Scientist: This site on bacterial polynucleotide kinase crowds acidic and basic side chains together on loops, so an antibody must compete with water for both kinds of charge.

The target is MTVAEEIVIFDIDGTLADVSERIHHVKKKPRDWNAFFAGMAQDKAIHSMVRLCNVLHASGIRIILCSGRSEEHRDETVKWLSEKGVRYHDLLLRKDQDRRSDTVVKREMLAAIDKSLILFVVEDRSRVVEMWRSEGLVCLQCAPGEF

The starting Fv is VH: EVQLVESGGGLIQPGGSLRLSCVVSGFTVSSYWMSWIRQAPGKGLEWVSVISRTGRADYADSVKGRFTISRDSSQNTLYLQMNSLRAEDTAVYYCARVQSYFDAWGQGTLVTVSS VL: DIQMTQSPSPLSASVGDRVTITCQASQDINNYLNWYQQKPGKAPKLLIHDASSLQAGVPSRFSGSGSGTDFTFTISSLQPEDIATYYCQQAIITPFTFGGGTKVEIK

Colleague: Numbering is sequential along each chain. HC and LC mark the antibody's heavy and light chains; unmarked residues are the target's. Every structure and outcome here is computed, with no experimental check. We compare each mutant with the template, the best design so far.

Scientist: Take HC Y32K, HC T54V and LC I93L. HC Tyr32 has no steady contact, HC Thr54 grazes Glu72, and LC Ile93 lies against Asp98 and Arg100. Favourable or unfavourable?

Colleague: Neither; the prediction is neutral. HC Lys32 stays unengaged, HC Val54 rests on Glu72, and LC Leu93 keeps the same neighbours, as suits a similar hydrocarbon side chain.

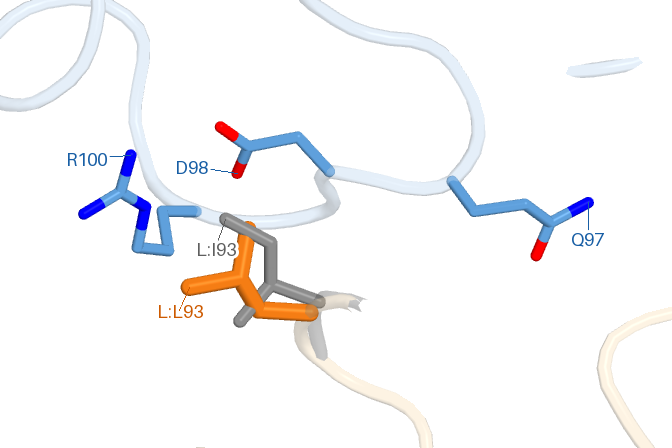
LC I93L beside Gln97, Asp98 and Arg100, with the old side chain gray, the new one orange and target residues blue. The close-ups each come from a single predicted structure, whose polar contacts are dashed; some don't hold up in repeat predictions, and the text doesn't count them.

Scientist: HC Arg56 forms salt bridges with Glu71 and Asp96, LC Thr94 hydrogen-bonds to Lys95 and Gln97, and LC Phe96 touches Gln97. Would HC R56K, LC T94D and LC F96L hurt?

Colleague: Yes, badly, in the prediction. No reliable pose emerges. Lysine keeps the charge, but may not span the acids as arginine's broad guanidinium does; the LC mutations could equally be responsible.

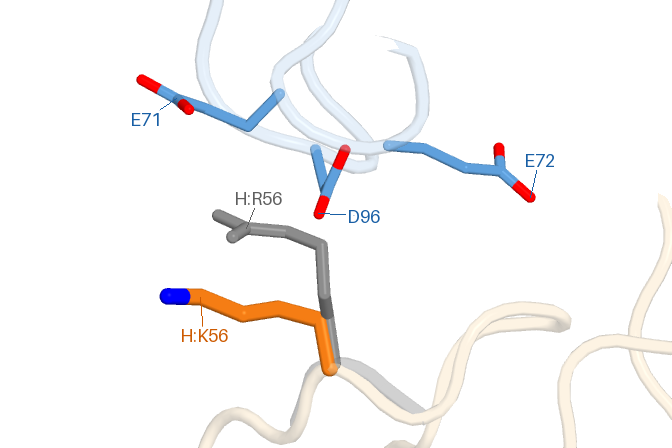
HC R56K laid onto the template's pose, near Glu71, Glu72 and Asp96.

Scientist: How would HC W33E, LC I92L and LC F96M fare? HC Trp33 covers Glu72, Asp96 and Gln97, LC Ile92 contacts Arg99 and Arg100, and LC Phe96 meets Gln97.

Colleague: Likely on par with the template, by calculation. LC Leu92 preserves the contacts, including a backbone hydrogen bond to Arg99, while LC Met96 only brushes Gln97. HC Glu33 sits near like-charged Glu72 and HC Arg56 loses its Asp96 bridge, but a new HC Ser52 hydrogen bond to Asp96 may compensate.

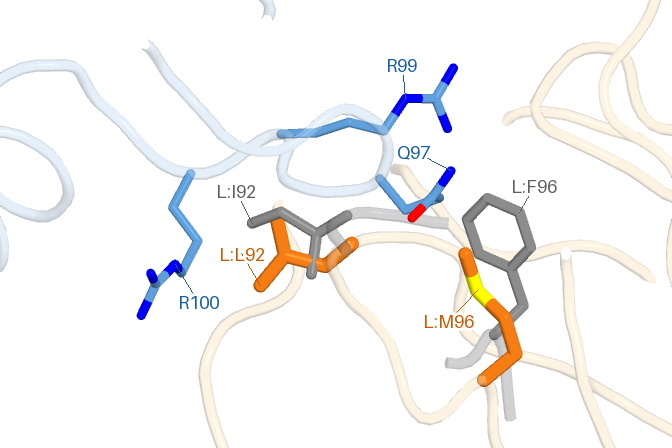
LC I92L and LC F96M with Gln97, Arg99 and Arg100.

Scientist: HC R56Y, LC I92K and LC T94I replace the arginine at Glu71 and Asp96, the isoleucine at Arg99 and Arg100, and the threonine at Lys95 and Gln97. What happens to affinity?

Colleague: It is predicted to fall sharply, with no dependable pose. Plausibly, positive charge is withdrawn from the acids and placed beside arginines, where it repels.

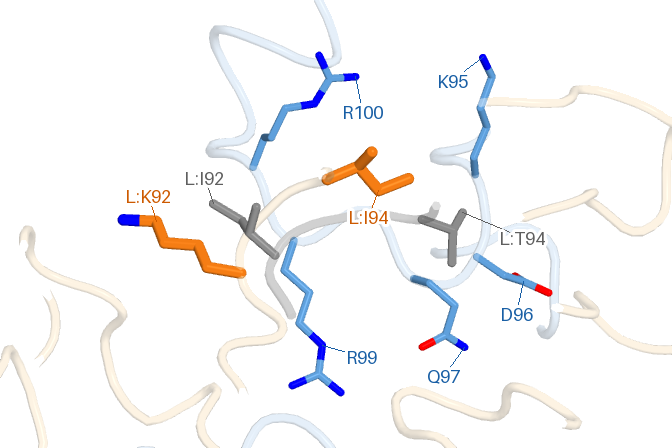
LC I92K and LC T94I near Lys95, Asp96, Gln97, Arg99 and Arg100.

Scientist: Are HC T54V, HC R56P and LC Y32W favourable? The old residues skim Glu72, bridge Glu71 and Asp96, and lean on Arg99, respectively.

Colleague: Unfavourable, as modelled. HC Val54 meets Glu72 and LC Trp32 still meets Arg99, but HC Pro56 hardly reaches Asp96, and HC Ser100 loses its hydrogen bond to Arg99. The missing salt bridges are a likely cost.

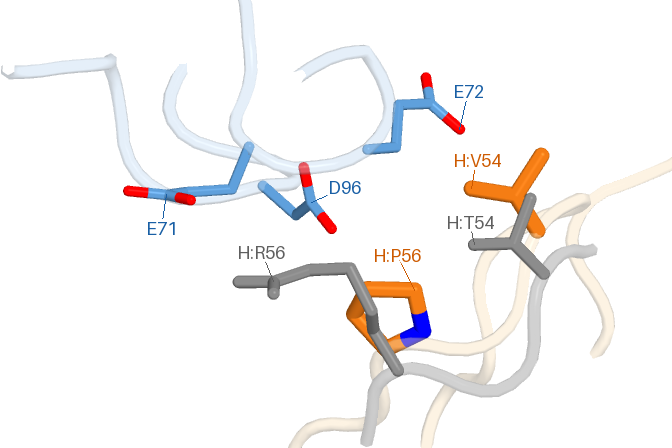
HC R56P and HC T54V beside Glu71, Glu72 and Asp96.

Scientist: HC Arg53 pairs with Glu72, HC Arg56 with Glu71 and Asp96, and LC Phe96 touches Gln97. Do HC R53K, HC R56I and LC F96T harm the interaction?

Colleague: Yes, they are expected to. HC Lys53 and LC Thr96 find no steady partner, HC Ile56 just grazes Asp96, and HC Trp33 leaves Glu72. The acidic patch seems left without countercharge.

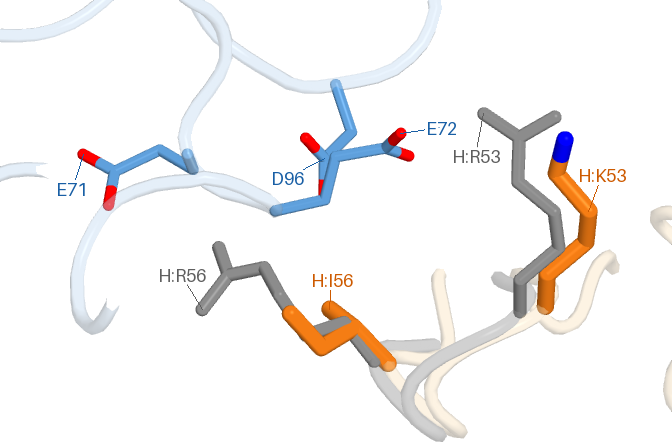
HC R56I and HC R53K near Glu71, Glu72 and Asp96.

Scientist: Suppose it carries HC W33L, HC S100T and LC Y32P. The tryptophan covers Glu72, Asp96 and Gln97, the serine hydrogen-bonds to Arg99, and the tyrosine lies against Arg99.

Colleague: It is predicted to match the template. HC Leu33 keeps Gln97, while HC Thr100 and LC Pro32 touch Arg99. The salt bridges from HC Arg53 to Glu72 and HC Arg56 to Glu71 disappear, though HC Arg56 now rests on Asp96. Apparently neither those bridges nor these rings are indispensable.

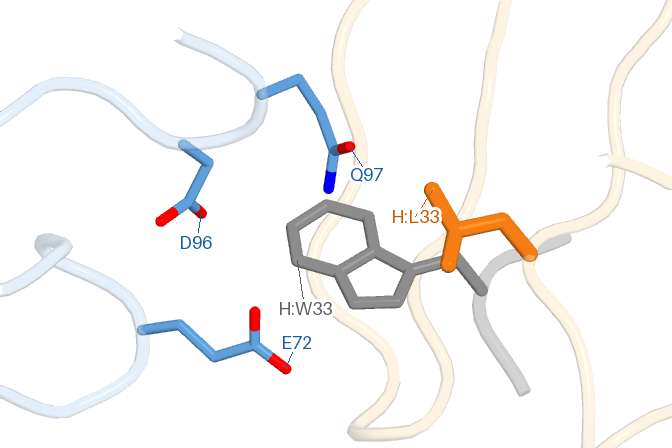
HC W33L with Glu72, Asp96 and Gln97.

Scientist: How do HC S52L, HC R53F and HC R56E change affinity? The serine brushes Glu72, and the arginines pair with Glu71, Glu72 and Asp96.

Colleague: They lower predicted affinity greatly, and the pose becomes uncertain. Removing both positive charges and adding a carboxylate probably turns attraction to this patch into repulsion.

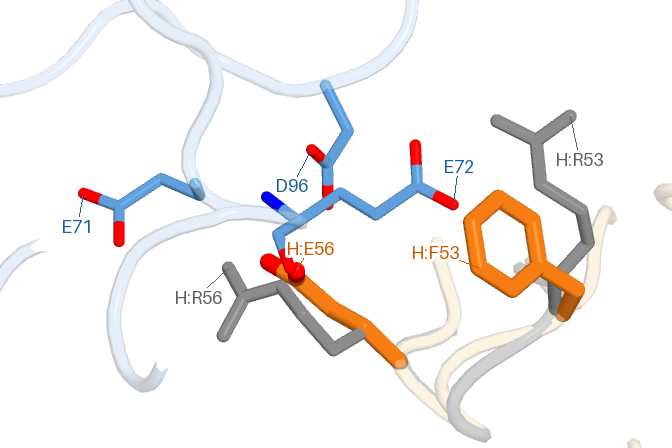
HC R56E and HC R53F laid onto the template's pose, near Glu71, Glu72 and Asp96.

Scientist: HC Asp58 pairs with Lys95, LC Tyr32 touches Arg99, and LC Ala91's backbone hydrogen-bonds to Arg99. Favourable or not: HC D58W, LC Y32Q and LC A91Y?

Colleague: Strongly unfavourable in the prediction, without a trustworthy pose. A backbone bond needs close approach, which a large ring at LC 91 might obstruct. The tryptophan could also crowd the interface.

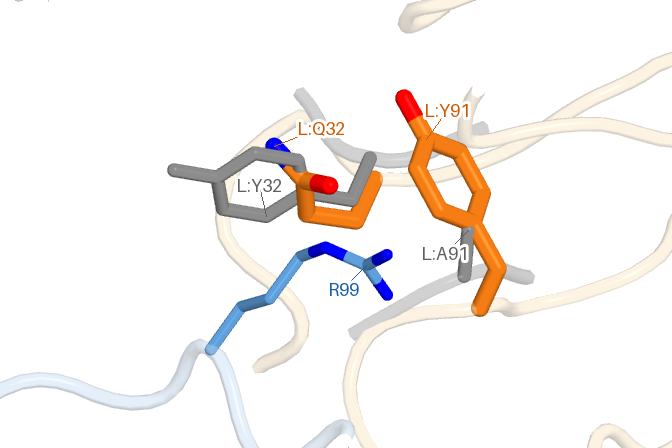
LC A91Y and LC Y32Q beside Arg99.

Scientist: Would LC I92Q, LC I93Y and LC F96T hurt? The isoleucines lie along Asp98, Arg99 and Arg100, and the phenylalanine against Gln97.

Colleague: Yes, severely, as computed; no convincing pose remains. Even charged side chains have hydrocarbon stems, and these more polar replacements may cover them poorly.

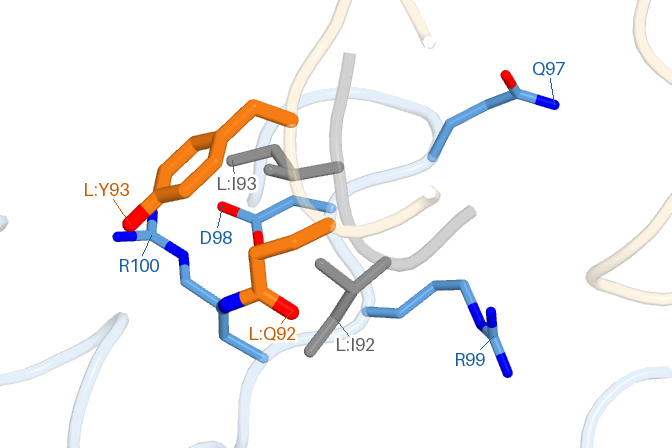
LC I92Q and LC I93Y along Gln97, Asp98, Arg99 and Arg100.

Scientist: How would HC R56Y, LC A91W and LC I92Q compare? The arginine bridges Glu71 and Asp96, and both LC residues hold Arg99 through their backbones.

Colleague: Far worse than the template, by prediction, with the placement unresolved. Lost charge and added bulk may disturb the acidic patch and Arg99 together.

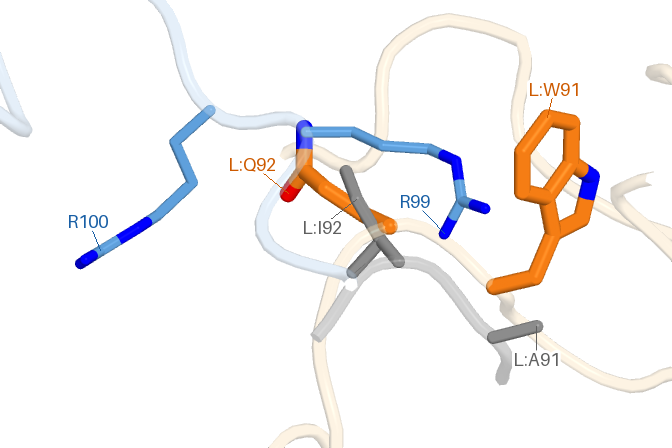
LC I92Q and LC A91W near Arg99 and Arg100.

Scientist: HC Arg53 pairs with Glu72, HC Ser100 bonds to Arg99, and LC Ile93 touches Asp98 and Arg100. What do HC R53H, HC S100Q and LC I93H do to affinity?

Colleague: Modelled affinity drops. HC His53 scarcely reaches Glu72, yet HC Gln100 adds contact with Arg99 and LC His93 keeps its neighbours. The contacts don't explain this well, since losing that salt bridge was tolerated earlier.

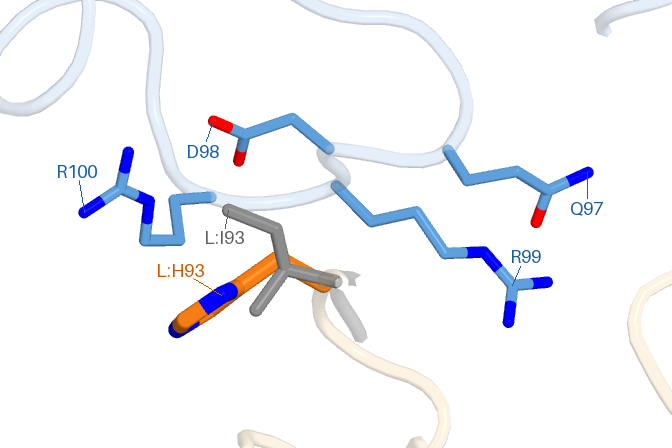
LC I93H with Gln97, Asp98, Arg99 and Arg100.

Scientist: Are HC S52H, HC T54Y and HC R56I favourable? The serine and threonine skim Glu72; the arginine bridges Glu71 and Asp96.

Colleague: They are predicted to be very unfavourable, leaving no credible pose. The loop loses a positive charge and gains rings that may not fit beside Glu72.

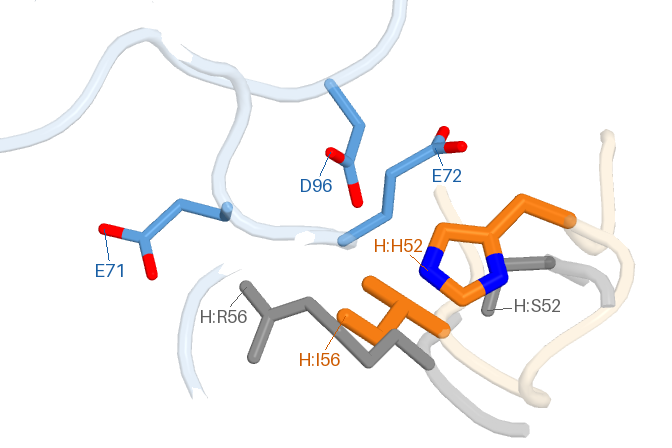
HC R56I and HC S52H near Glu71, Glu72 and Asp96.

Scientist: Might HC T54V, HC D58N and HC V98D hurt? The threonine grazes Glu72, the aspartate pairs with Lys95, and the valine has no steady partner.

Colleague: No, they are predicted to help, and this mutant becomes the template. HC Asp98 hydrogen-bonds to Gln97, HC Val54 only grazes Glu72, and HC Asn58 gives up Lys95. Hydrogen bonds from HC Ser100 to Arg99 and LC Thr94's side chain to Lys95 also go. The new Gln97 bond may contribute, but the contacts hardly explain the gain.

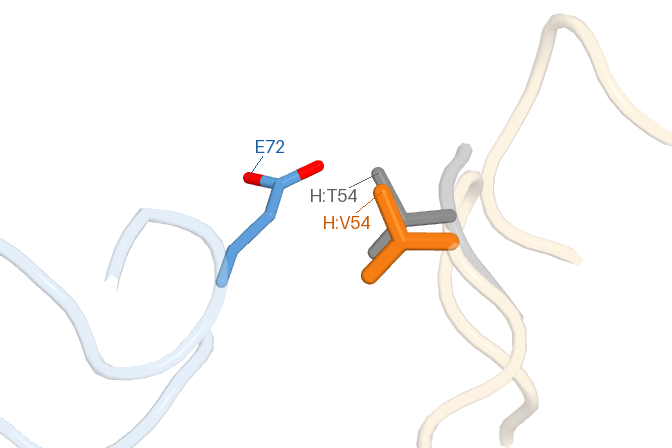
HC T54V beside Glu72.

Scientist: In this template HC Ser100 rests on Arg99, while LC Asn30 and LC Asn31 have no steady contacts. How would HC S100A, LC N30S and LC N31D fare?

Colleague: Better, as predicted, so these carry forward too. HC Ala100 still touches Arg99, LC Ser30 stays free, and LC Asp31 forms salt bridges with Lys29 and Arg31. LC Thr94 bonds backbone to backbone with Gln97, while HC Asp98 loses its bond there. Engaging another basic patch is a plausible reason, though no mutant isolates it.

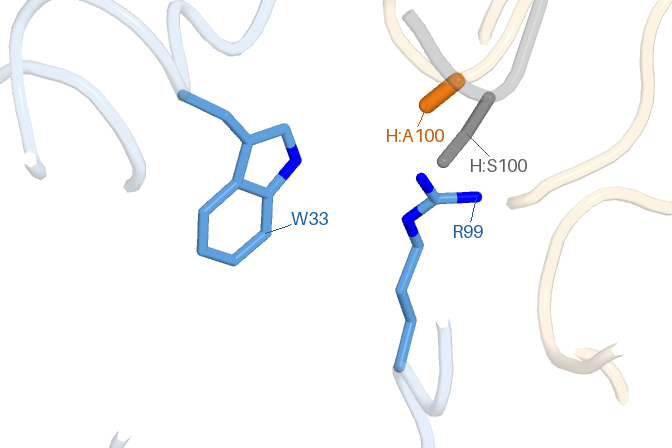
HC S100A near the target's Trp33 and Arg99, with the old binder laid onto the new pose.

Scientist: Now HC Asn58 hydrogen-bonds to Gln97, LC Ile92 contacts Arg99 and Arg100, and LC Phe96 touches Gln97. How do HC N58Y, LC I92R and LC F96Y change affinity?

Colleague: Computed affinity falls steeply, and no pose is secure. The new arginine may repel the target's arginines, and the tyrosines may crowd Gln97.

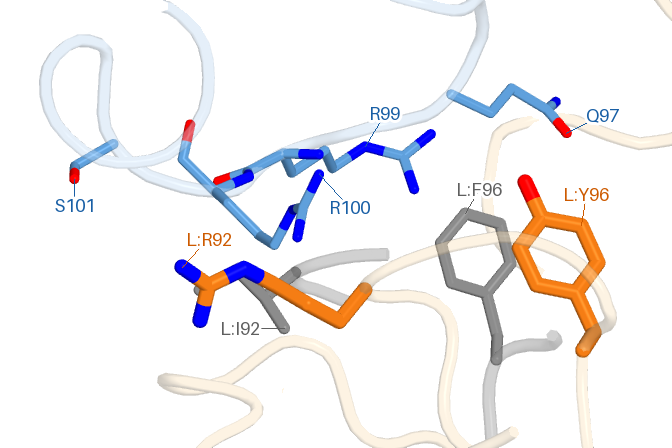
LC I92R and LC F96Y near Gln97, Arg99, Arg100 and Ser101.

Scientist: HC Tyr32 is unengaged, HC Arg56 lies on Glu71 and Glu72 while bridging Asp96, and LC Asp31 pairs with Lys29 and Arg31. Are HC Y32V, HC R56S and LC D31S favourable?

Colleague: Markedly unfavourable, by prediction. HC Val32 and LC Ser31 have no steady partners, and HC Ser56 hardly touches Asp96. HC Val50 leaves Gln97, and HC Ala100 leaves Arg99. Losing charge pairs on both patches probably loosens the whole interface.

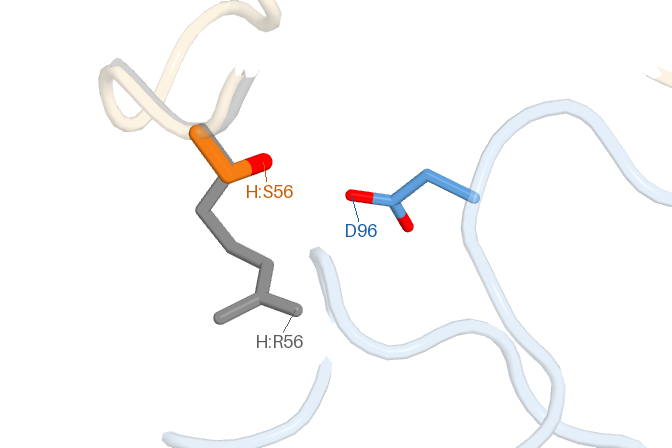
HC R56S beside Asp96, with the old binder laid onto the new pose.

Scientist: Which design is best overall?

Colleague: The one carrying HC T54V, D58N, V98D and S100A with LC N30S and N31D. It is predicted to bind far better than the start, with moderate confidence in its interface. Its sequence is VH: EVQLVESGGGLIQPGGSLRLSCVVSGFTVSSYWMSWIRQAPGKGLEWVSVISRVGRANYADSVKGRFTISRDSSQNTLYLQMNSLRAEDTAVYYCARDQAYFDAWGQGTLVTVSS VL: DIQMTQSPSPLSASVGDRVTITCQASQDISDYLNWYQQKPGKAPKLLIHDASSLQAGVPSRFSGSGSGTDFTFTISSLQPEDIATYYCQQAIITPFTFGGGTKVEIK

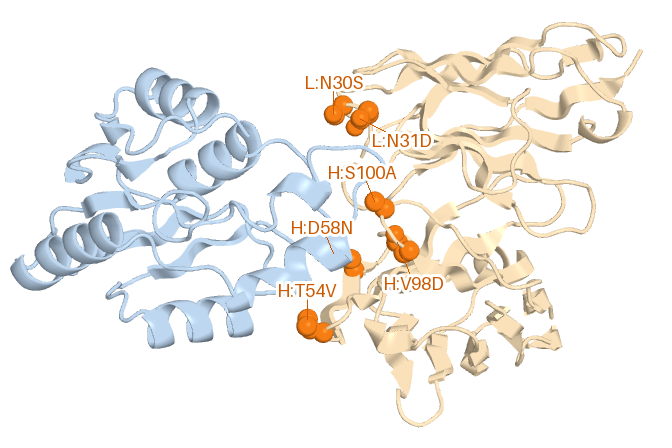
The final complex, with the target pale blue, the binder pale orange and side chains that differ from the start as orange spheres.

Scientist: So what does this target want?

Colleague: The predictions favour charges matched to each patch: HC Arg56 against Glu71, Glu72 and Asp96, and LC Asp31 and LC Asp50 at the basic patch around Arg31. Every mutant replacing HC Arg56 fares worse, though always alongside other mutations.

Between those patches, they favour LC 91 to 94 hugging the Gln97 to Arg100 loop through backbone hydrogen bonds, with a small residue at LC 91, isoleucine or leucine at LC 92 and 93, and threonine at LC 94. Around Gln97, hydrophobic LC 96 and polar HC Asn58 fit. HC 33 and LC 32 look more tolerant.

The mutations to avoid, judging from combinations, are those that strip positive charge from HC 56, put polar or basic side chains at LC 92, or add large rings at LC 91 or HC 58.